Researcher: The target is a C-type lysozyme inhibitor domain-containing protein from Alphaproteobacteria, possibly just one domain of it. The binder is a nanobody, and both chains are numbered sequentially, with no antibody scheme.

Target: MSGFAAVALMLGLGLPAAANAEGARIVFDCTGADGTITRFVVAPVETDATGKGPIRVIFSGKTYDGVAASNRGPFQFGTEAEHFALLIEGEADGGGLKAQLHHATATASTLTPFTCETDI

Starting nanobody: QVQLQESGGGLVQPGGSLRLSCAASGSNFAIYRMGWYRQPPGKQREWVATITSAGMILYADSVKGRFAISRDNAKNTVYLQMNDLKPEDTAVYYCNARRRGVDSWGQGTQVTVSS

What does the site look like?

Modeller: It spans several strands and loops. Target E91 pairs with binder R33 and hydrogen-bonds to binder Y37, W47 and T50. Target E117 and D119 add more negative charge, while F28, R72, I88 and L97 provide packing surfaces for the binder's CDR2. All structures and binding effects here are a model's predictions, presumably sensible but not measured.

Researcher: What does I57Q/L58W do, in CDR2?

Modeller: Predicted affinity is far lower. Binder I57 only grazes the target, but L58 rests against target R72, I88, G90 and L97. The mutant has no reliable pose, so there are no new contacts to inspect. Tryptophan may fit that surface badly. The start remains the running best.

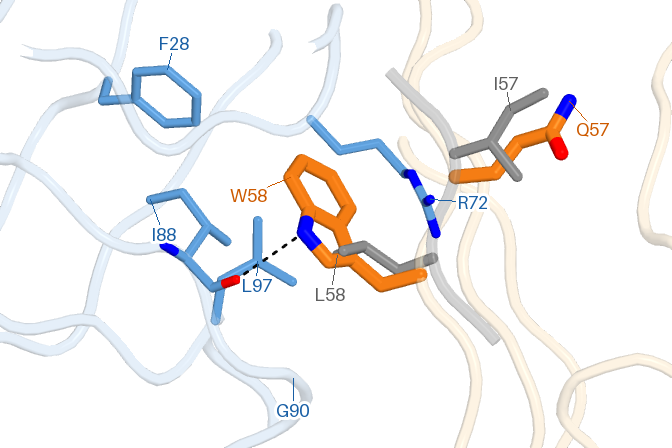
L58W and I57Q near target R72, I88 and L97, with old side chains gray, new ones orange and target residues blue. Dashes in these pictures mark polar contacts in a single prediction; the discussion ignores those that don't recur across predictions.

Researcher: And R98H/G101I in CDR3?

Modeller: It is predicted to bind much worse, with no dependable placement. Binder R98 forms a salt bridge with target E117 and hydrogen-bonds to the backbone of target G94. Histidine is shorter and mostly neutral, so probably cannot do both. Binder G101 hardly meets the target, but isoleucine could restrict the loop.

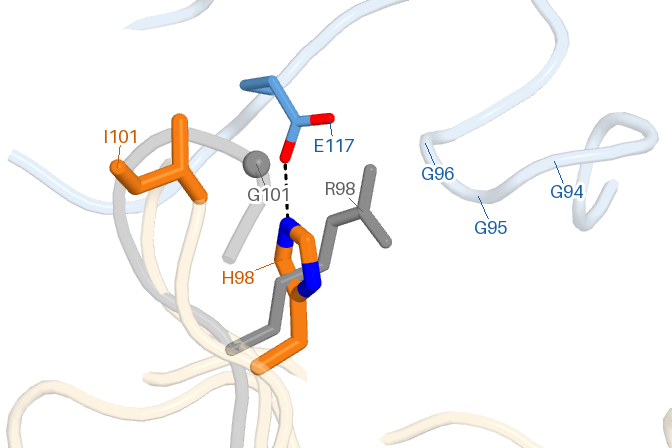
R98H and G101I beside target G94, G95 and E117.

Researcher: How about R33L/R99S?

Modeller: That is a far poorer predicted binder, with no settled pose. R33, in CDR1, bonds to target E91 and the backbone of G95, which leucine's hydrocarbon side chain cannot do. In CDR3, serine may not reach the backbone of target I120 as R99 does.

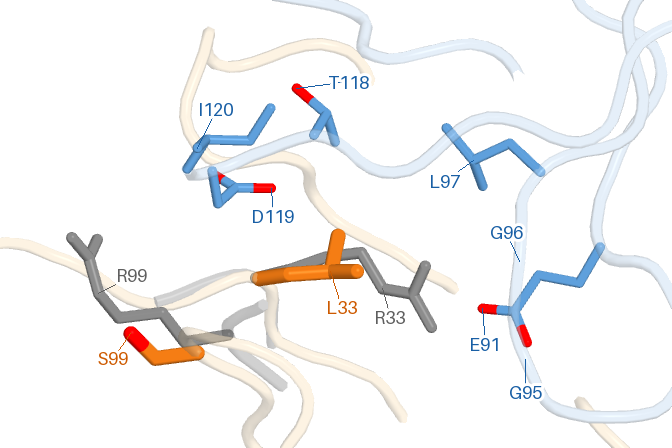
R33L and R99S with target E91, G95 and I120.

Researcher: What happens with I31N/M56L?

Modeller: The pair is predicted to be very harmful, leaving the pose uncertain. Binder I31, in CDR1, only brushes target D119, while M56, in CDR2, lies against target F28 and R72. Leucine keeps the hydrophobic character, so these contacts do not explain so large a drop.

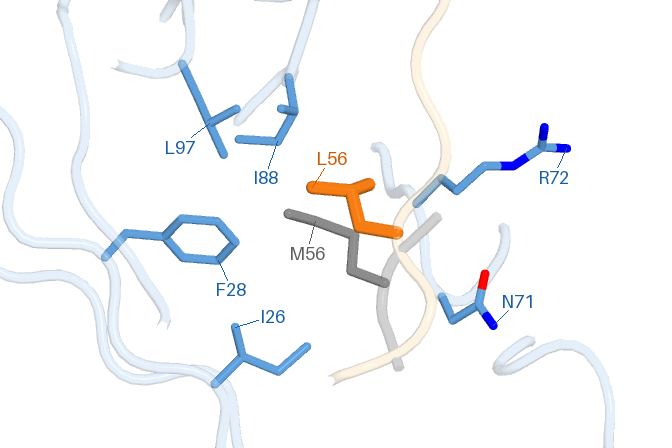
M56L near target F28, R72 and I88.

Researcher: And S53K/L58M?

Modeller: Predicted affinity falls sharply, and no clear complex emerges. Binder S53, in CDR2, hydrogen-bonds to target D119 through both backbone and side chain. Lysine complements the charge but may be too long for that geometry, and methionine may not reproduce the packing of binder L58.

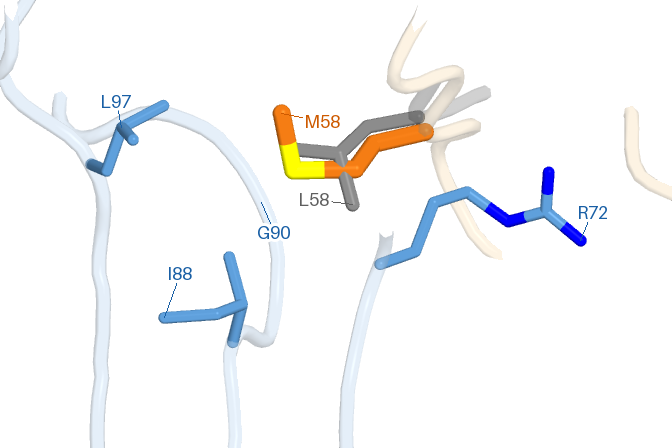
L58M against target R72, I88, G90 and L97.

Researcher: What about I31N/R33K/G55L?

Modeller: This mutant is predicted to bind better and becomes the running best. Binder K33 keeps the salt bridge to target E91 and the bond to the G95 backbone, but loses packing on L97. Binder N31 still only brushes target D119, and L55, in CDR2, retains its backbone bond to target N71. Binder W47 loses its hydrogen bond to target E91. The contacts do not explain the gain, though lysine appears able to stand in for arginine.

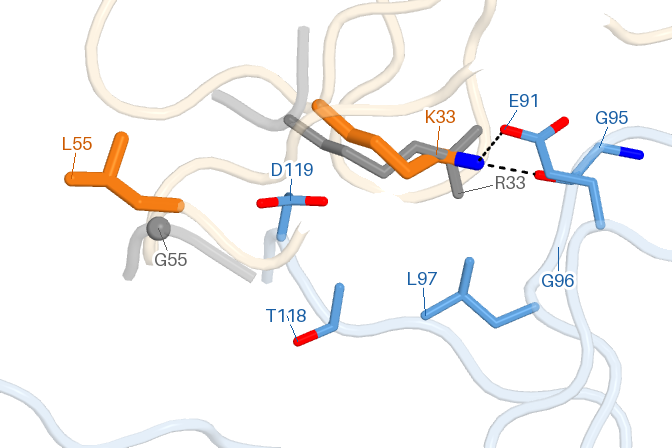
R33K and G55L, with target E91, G95 and D119.

Researcher: On that background, what does S53T/M56L do?

Modeller: It is a much poorer predicted binder, without a trustworthy pose. Both mutations add branching, one where binder S53 bonds to target D119, the other where binder M56 meets target F28 and R72. Both are conservative, and the cause is unclear.

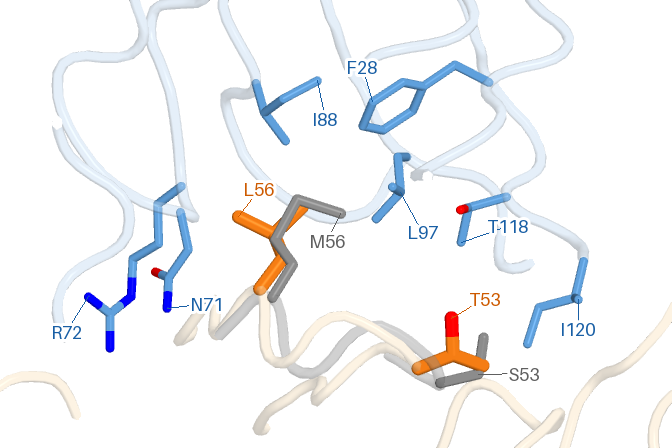
M56L and S53T near target F28, R72 and T118.

Researcher: And R98N/R100Y?

Modeller: Predicted affinity is much lower, and the placement is unresolved. Asparagine cannot supply binder R98's salt bridge to target E117. Binder R100 bonds backbone to backbone with target D119, which tyrosine could do in principle, but CDR3 loses two positive charges beside an acidic strand.

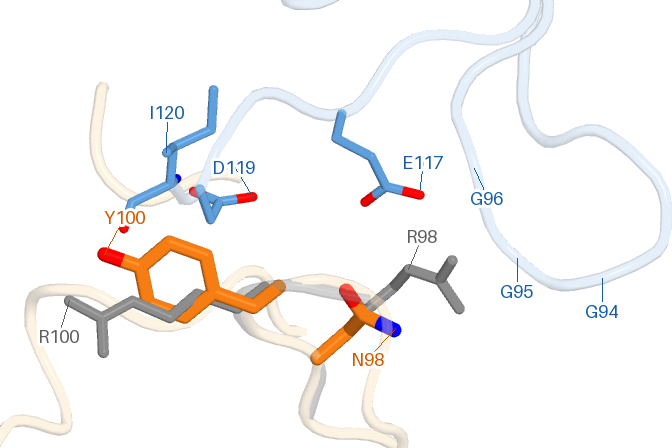
R100Y and R98N beside target G94, E117 and D119.

Researcher: How does R98L/R99K fare?

Modeller: It is predicted to bind far worse and finds no convincing pose. Binder R99 now only skims target D119 and I120, and lysine preserves its charge. Suspicion therefore falls on R98L, which removes the side chain bonding to target G94 and E117.

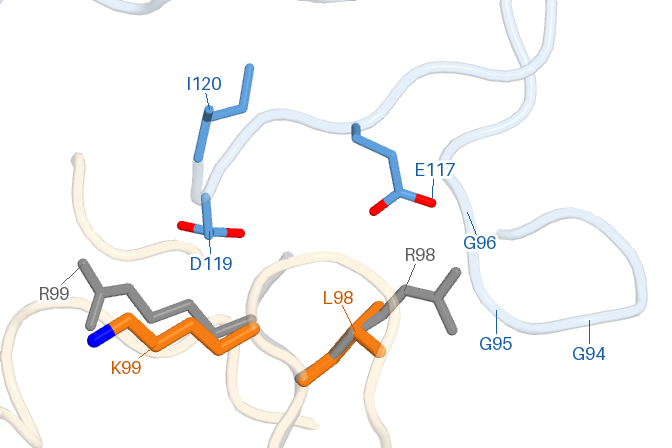
R98L and R99K near target G94, E117 and I120.

Researcher: What about T52V/S53T, in CDR2?

Modeller: Predicted affinity is higher, making this the running best, and the pose shifts. Binder T52 packed against target T118, and S53 bonded to target D119. Now V52 and T53 both lie against target I26 and I120, whose hydrophobic surfaces plausibly suit the added methyl groups.

Binder N31 gains a bond to the backbone of target I120, K33 trades packing on target D119 for L97, and L55 reaches target P44 while losing its bond to N71. Binder M56 leaves target F28. Since S53T also appears in a much poorer mutant, its effect seems to depend on its companions.

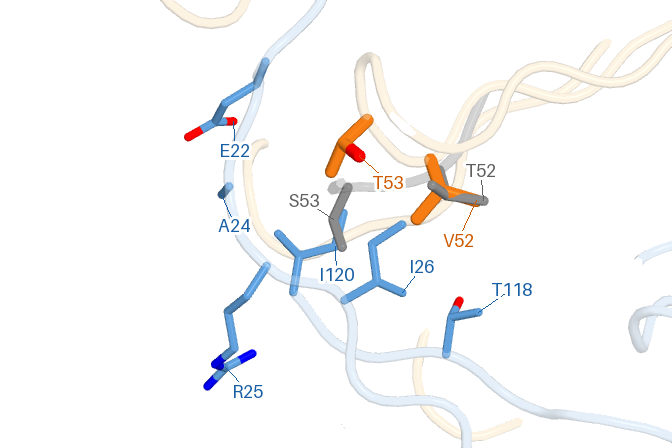
S53T and T52V near target I26, T118 and I120, with the old binder laid onto the new pose.

Researcher: From there, what does L58Y/R99Y do?

Modeller: It is predicted to be strongly harmful, with no reliable pose. Binder R99 now forms a salt bridge with target D119, which tyrosine cannot keep. Binder L58 sits against target R72, I88 and G90, where a ring may fit poorly.

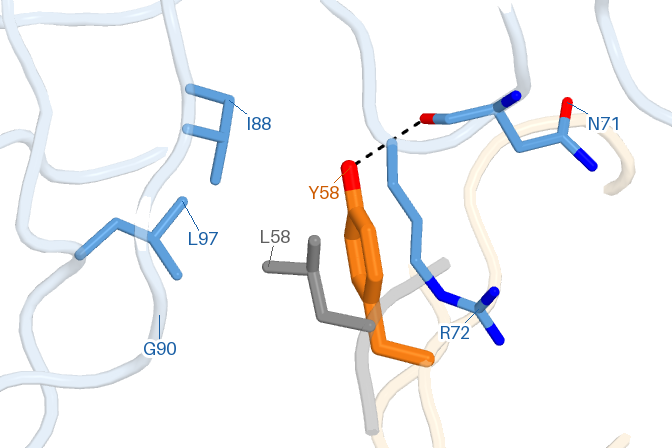
L58Y beside target R72, I88 and G90.

Researcher: And L55S/I57T?

Modeller: This is a far poorer predicted binder, of uncertain placement. Binder L55 covers target V42, P44 and T47, and I57 packs against target N71 while bonding to it backbone to backbone. Smaller, polar side chains probably give up much of that packing.

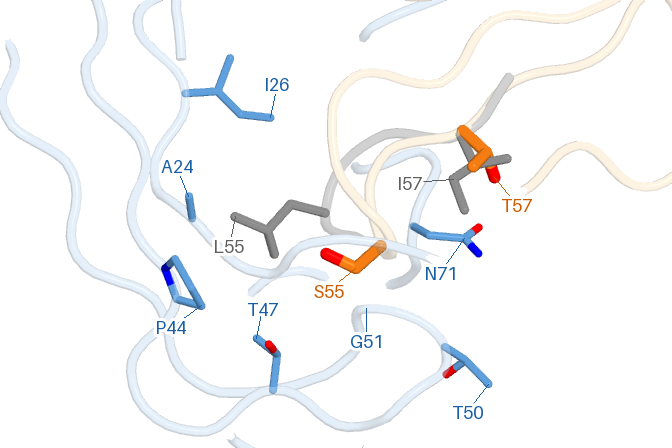
L55S and I57T near target P44, T47 and N71.

Researcher: What happens with T50H/R98H?

Modeller: Predicted affinity drops steeply, and the pose is lost. Binder T50, in CDR2, hydrogen-bonds to target E91, and an imidazole may be too bulky there. Binder R98 now bonds to the backbones of target G94 and G95 as well as to E117, a network histidine is unlikely to span.

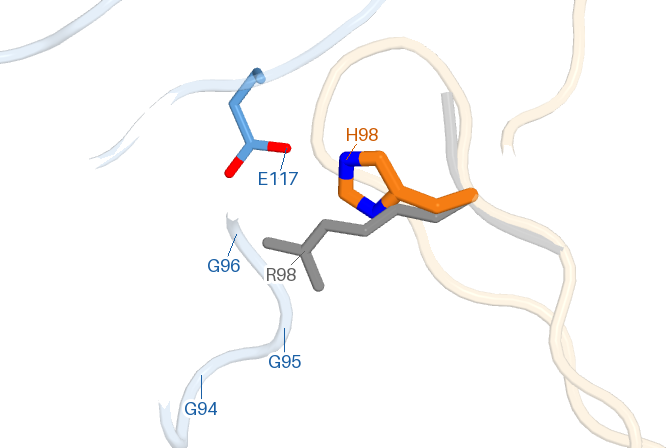
R98H beside target G94, G95 and E117.

Researcher: How about R98Y/R100L?

Modeller: It is predicted to bind much worse, with no credible complex. The pair removes two salt bridges, binder R98 to target E117 and binder R100 to target D119. R100's backbone bond to target T118 could survive in principle, but neither replacement offers a charge.

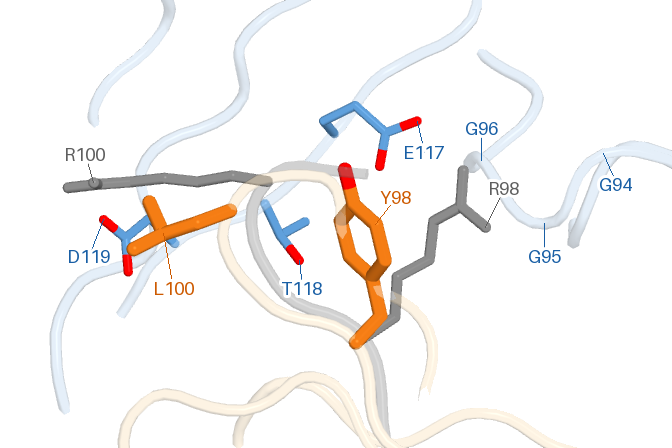
R98Y and R100L near target E117, T118 and D119.

Researcher: And L55E/M56L?

Modeller: Predicted affinity is far lower, without a dependable pose. Glutamate puts a charge where binder L55 meets the largely nonpolar target V42, P44 and T47, which is probably costly. Binder M56 now lies against target R72, F75 and I88, and its share of the loss cannot be separated.

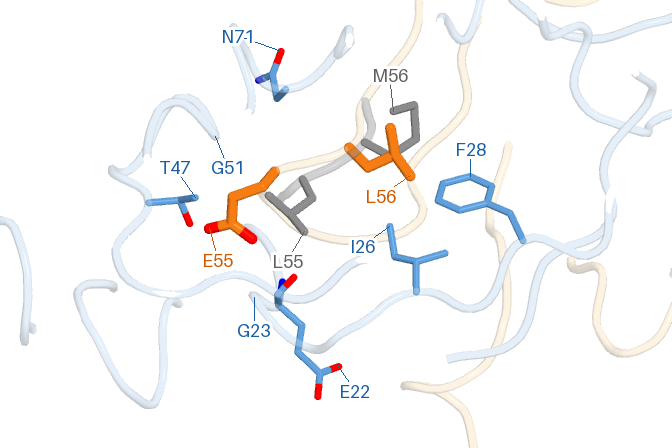
L55E and M56L near target I26, F28 and T47.

Researcher: What does L58I/R98I do?

Modeller: The pair is predicted to be very harmful, leaving no clear placement. Isoleucine branches nearer the backbone than binder L58, perhaps altering the fit against target I88 and G90. At binder position 98, it offers nothing polar to target E117 or the glycine backbones.

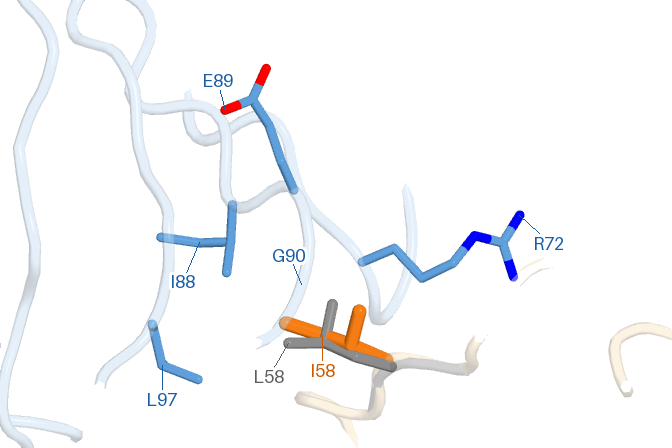
L58I against target R72, I88 and G90.

Researcher: And Y32S/I57R?

Modeller: It is a much poorer predicted binder, again with an unresolved pose. Binder Y32 scarcely reaches target I120, though it might support CDR1. Arginine may disturb binder I57's packing on target N71 and brings positive charge near target R72. Neither explanation is established.

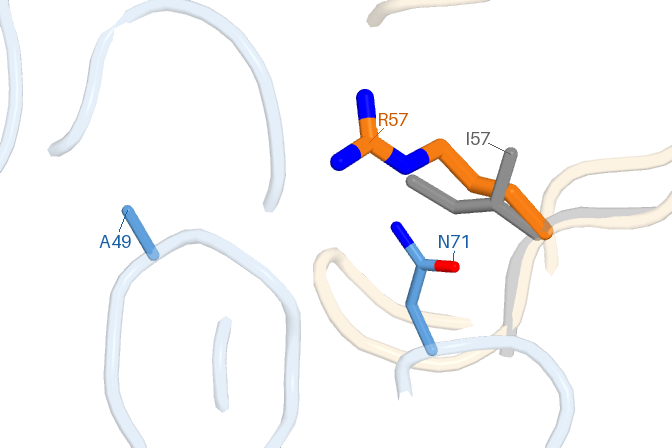
I57R near target A49 and N71.

Researcher: What about T53S/L55G?

Modeller: It is predicted to bind far worse and has no trustworthy pose. Binder T53 loses a methyl group beside target I26 and I120, and glycine strips away L55's packing on target V42, P44 and T47. Both restore starting residues, which suggests the shifted pose relies on at least one of the larger side chains.

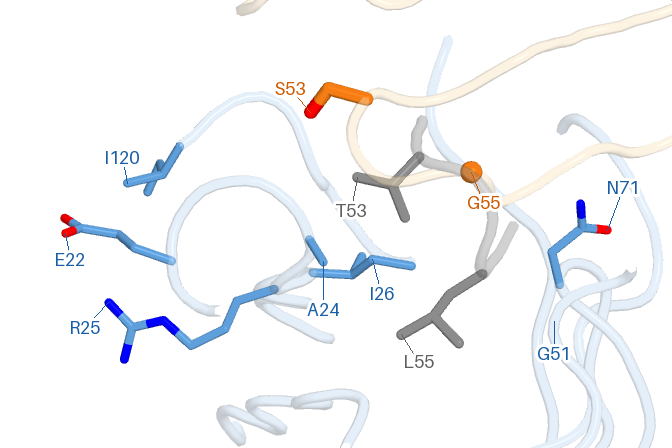
L55G and T53S near target A24, I26 and I120.

Researcher: How does M34F/M56L fare?

Modeller: It is a better predicted binder and becomes the running best. Binder M56 touched target R72, F75 and I88, while L56 touches F28, R72 and I88. Binder L55 gains target I26, and I57 loses its packing on target N71. Binder position 34, in CDR1, makes no steady target contact before or after, so any effect is presumably indirect. M56L also occurs in three much poorer mutants, so leucine cannot take the credit alone.

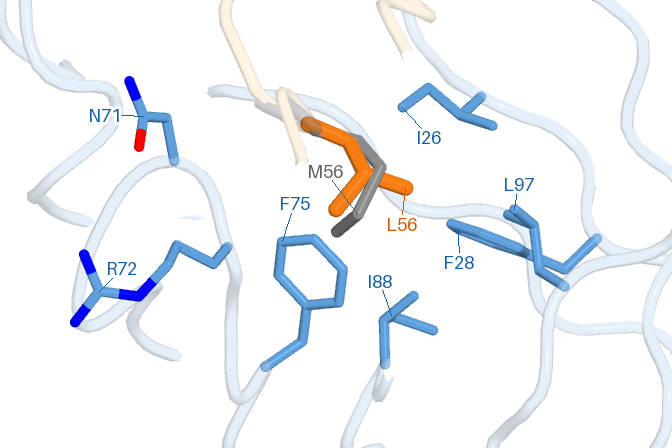
M56L among target F28, R72, F75 and I88.

Researcher: Which design is best overall?

Modeller: That one, carrying I31N/R33K/M34F/T52V/S53T/G55L/M56L. It is predicted to bind far better than the start, with a confidently modelled interface.

Its sequence: QVQLQESGGGLVQPGGSLRLSCAASGSNFANYKFGWYRQPPGKQREWVATIVTALLILYADSVKGRFAISRDNAKNTVYLQMNDLKPEDTAVYYCNARRRGVDSWGQGTQVTVSS

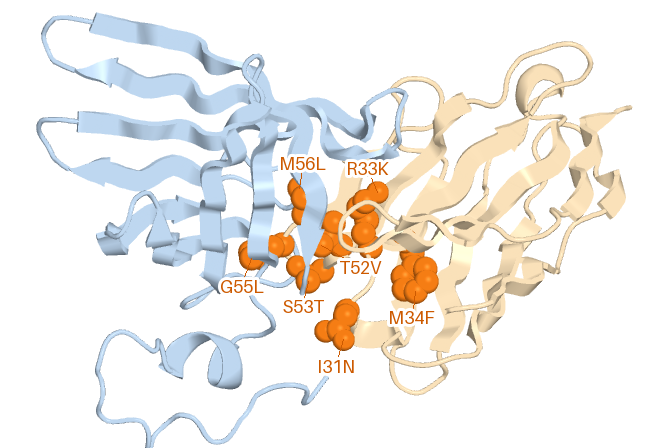
The whole final complex, target pale blue and binder pale orange, with side chains that differ from the start as orange spheres.

Researcher: So what does this target want from a binder?

Modeller: The predictions favor positive charge and hydrogen-bond donors facing its acids. Target E91 takes a salt bridge from binder K33, or arginine in the start, plus hydrogen bonds from Y37 and T50. Binder R98 links target E117 to the G94 and G95 backbones, while R99 and R100 pair with target D119. Binder N31, I57, R100 and G101 add hydrogen bonds involving backbone atoms.

They also favor moderately sized, mostly aliphatic side chains across CDR2. Binder V52 and T53 cover target I26 and I120, and L55 covers I26, V42, P44 and T47. Binder L56 and L58 share target R72 and I88, reaching F28 and G90 respectively.

Every mutation comes with a partner, so individual assignments remain inferences. Still, the predictions argue against removing the charge at binder position 33, putting small or charged residues at 55 in the shifted pose, and above all replacing R98 or L58, since every mutant that changes either is a far poorer predicted binder.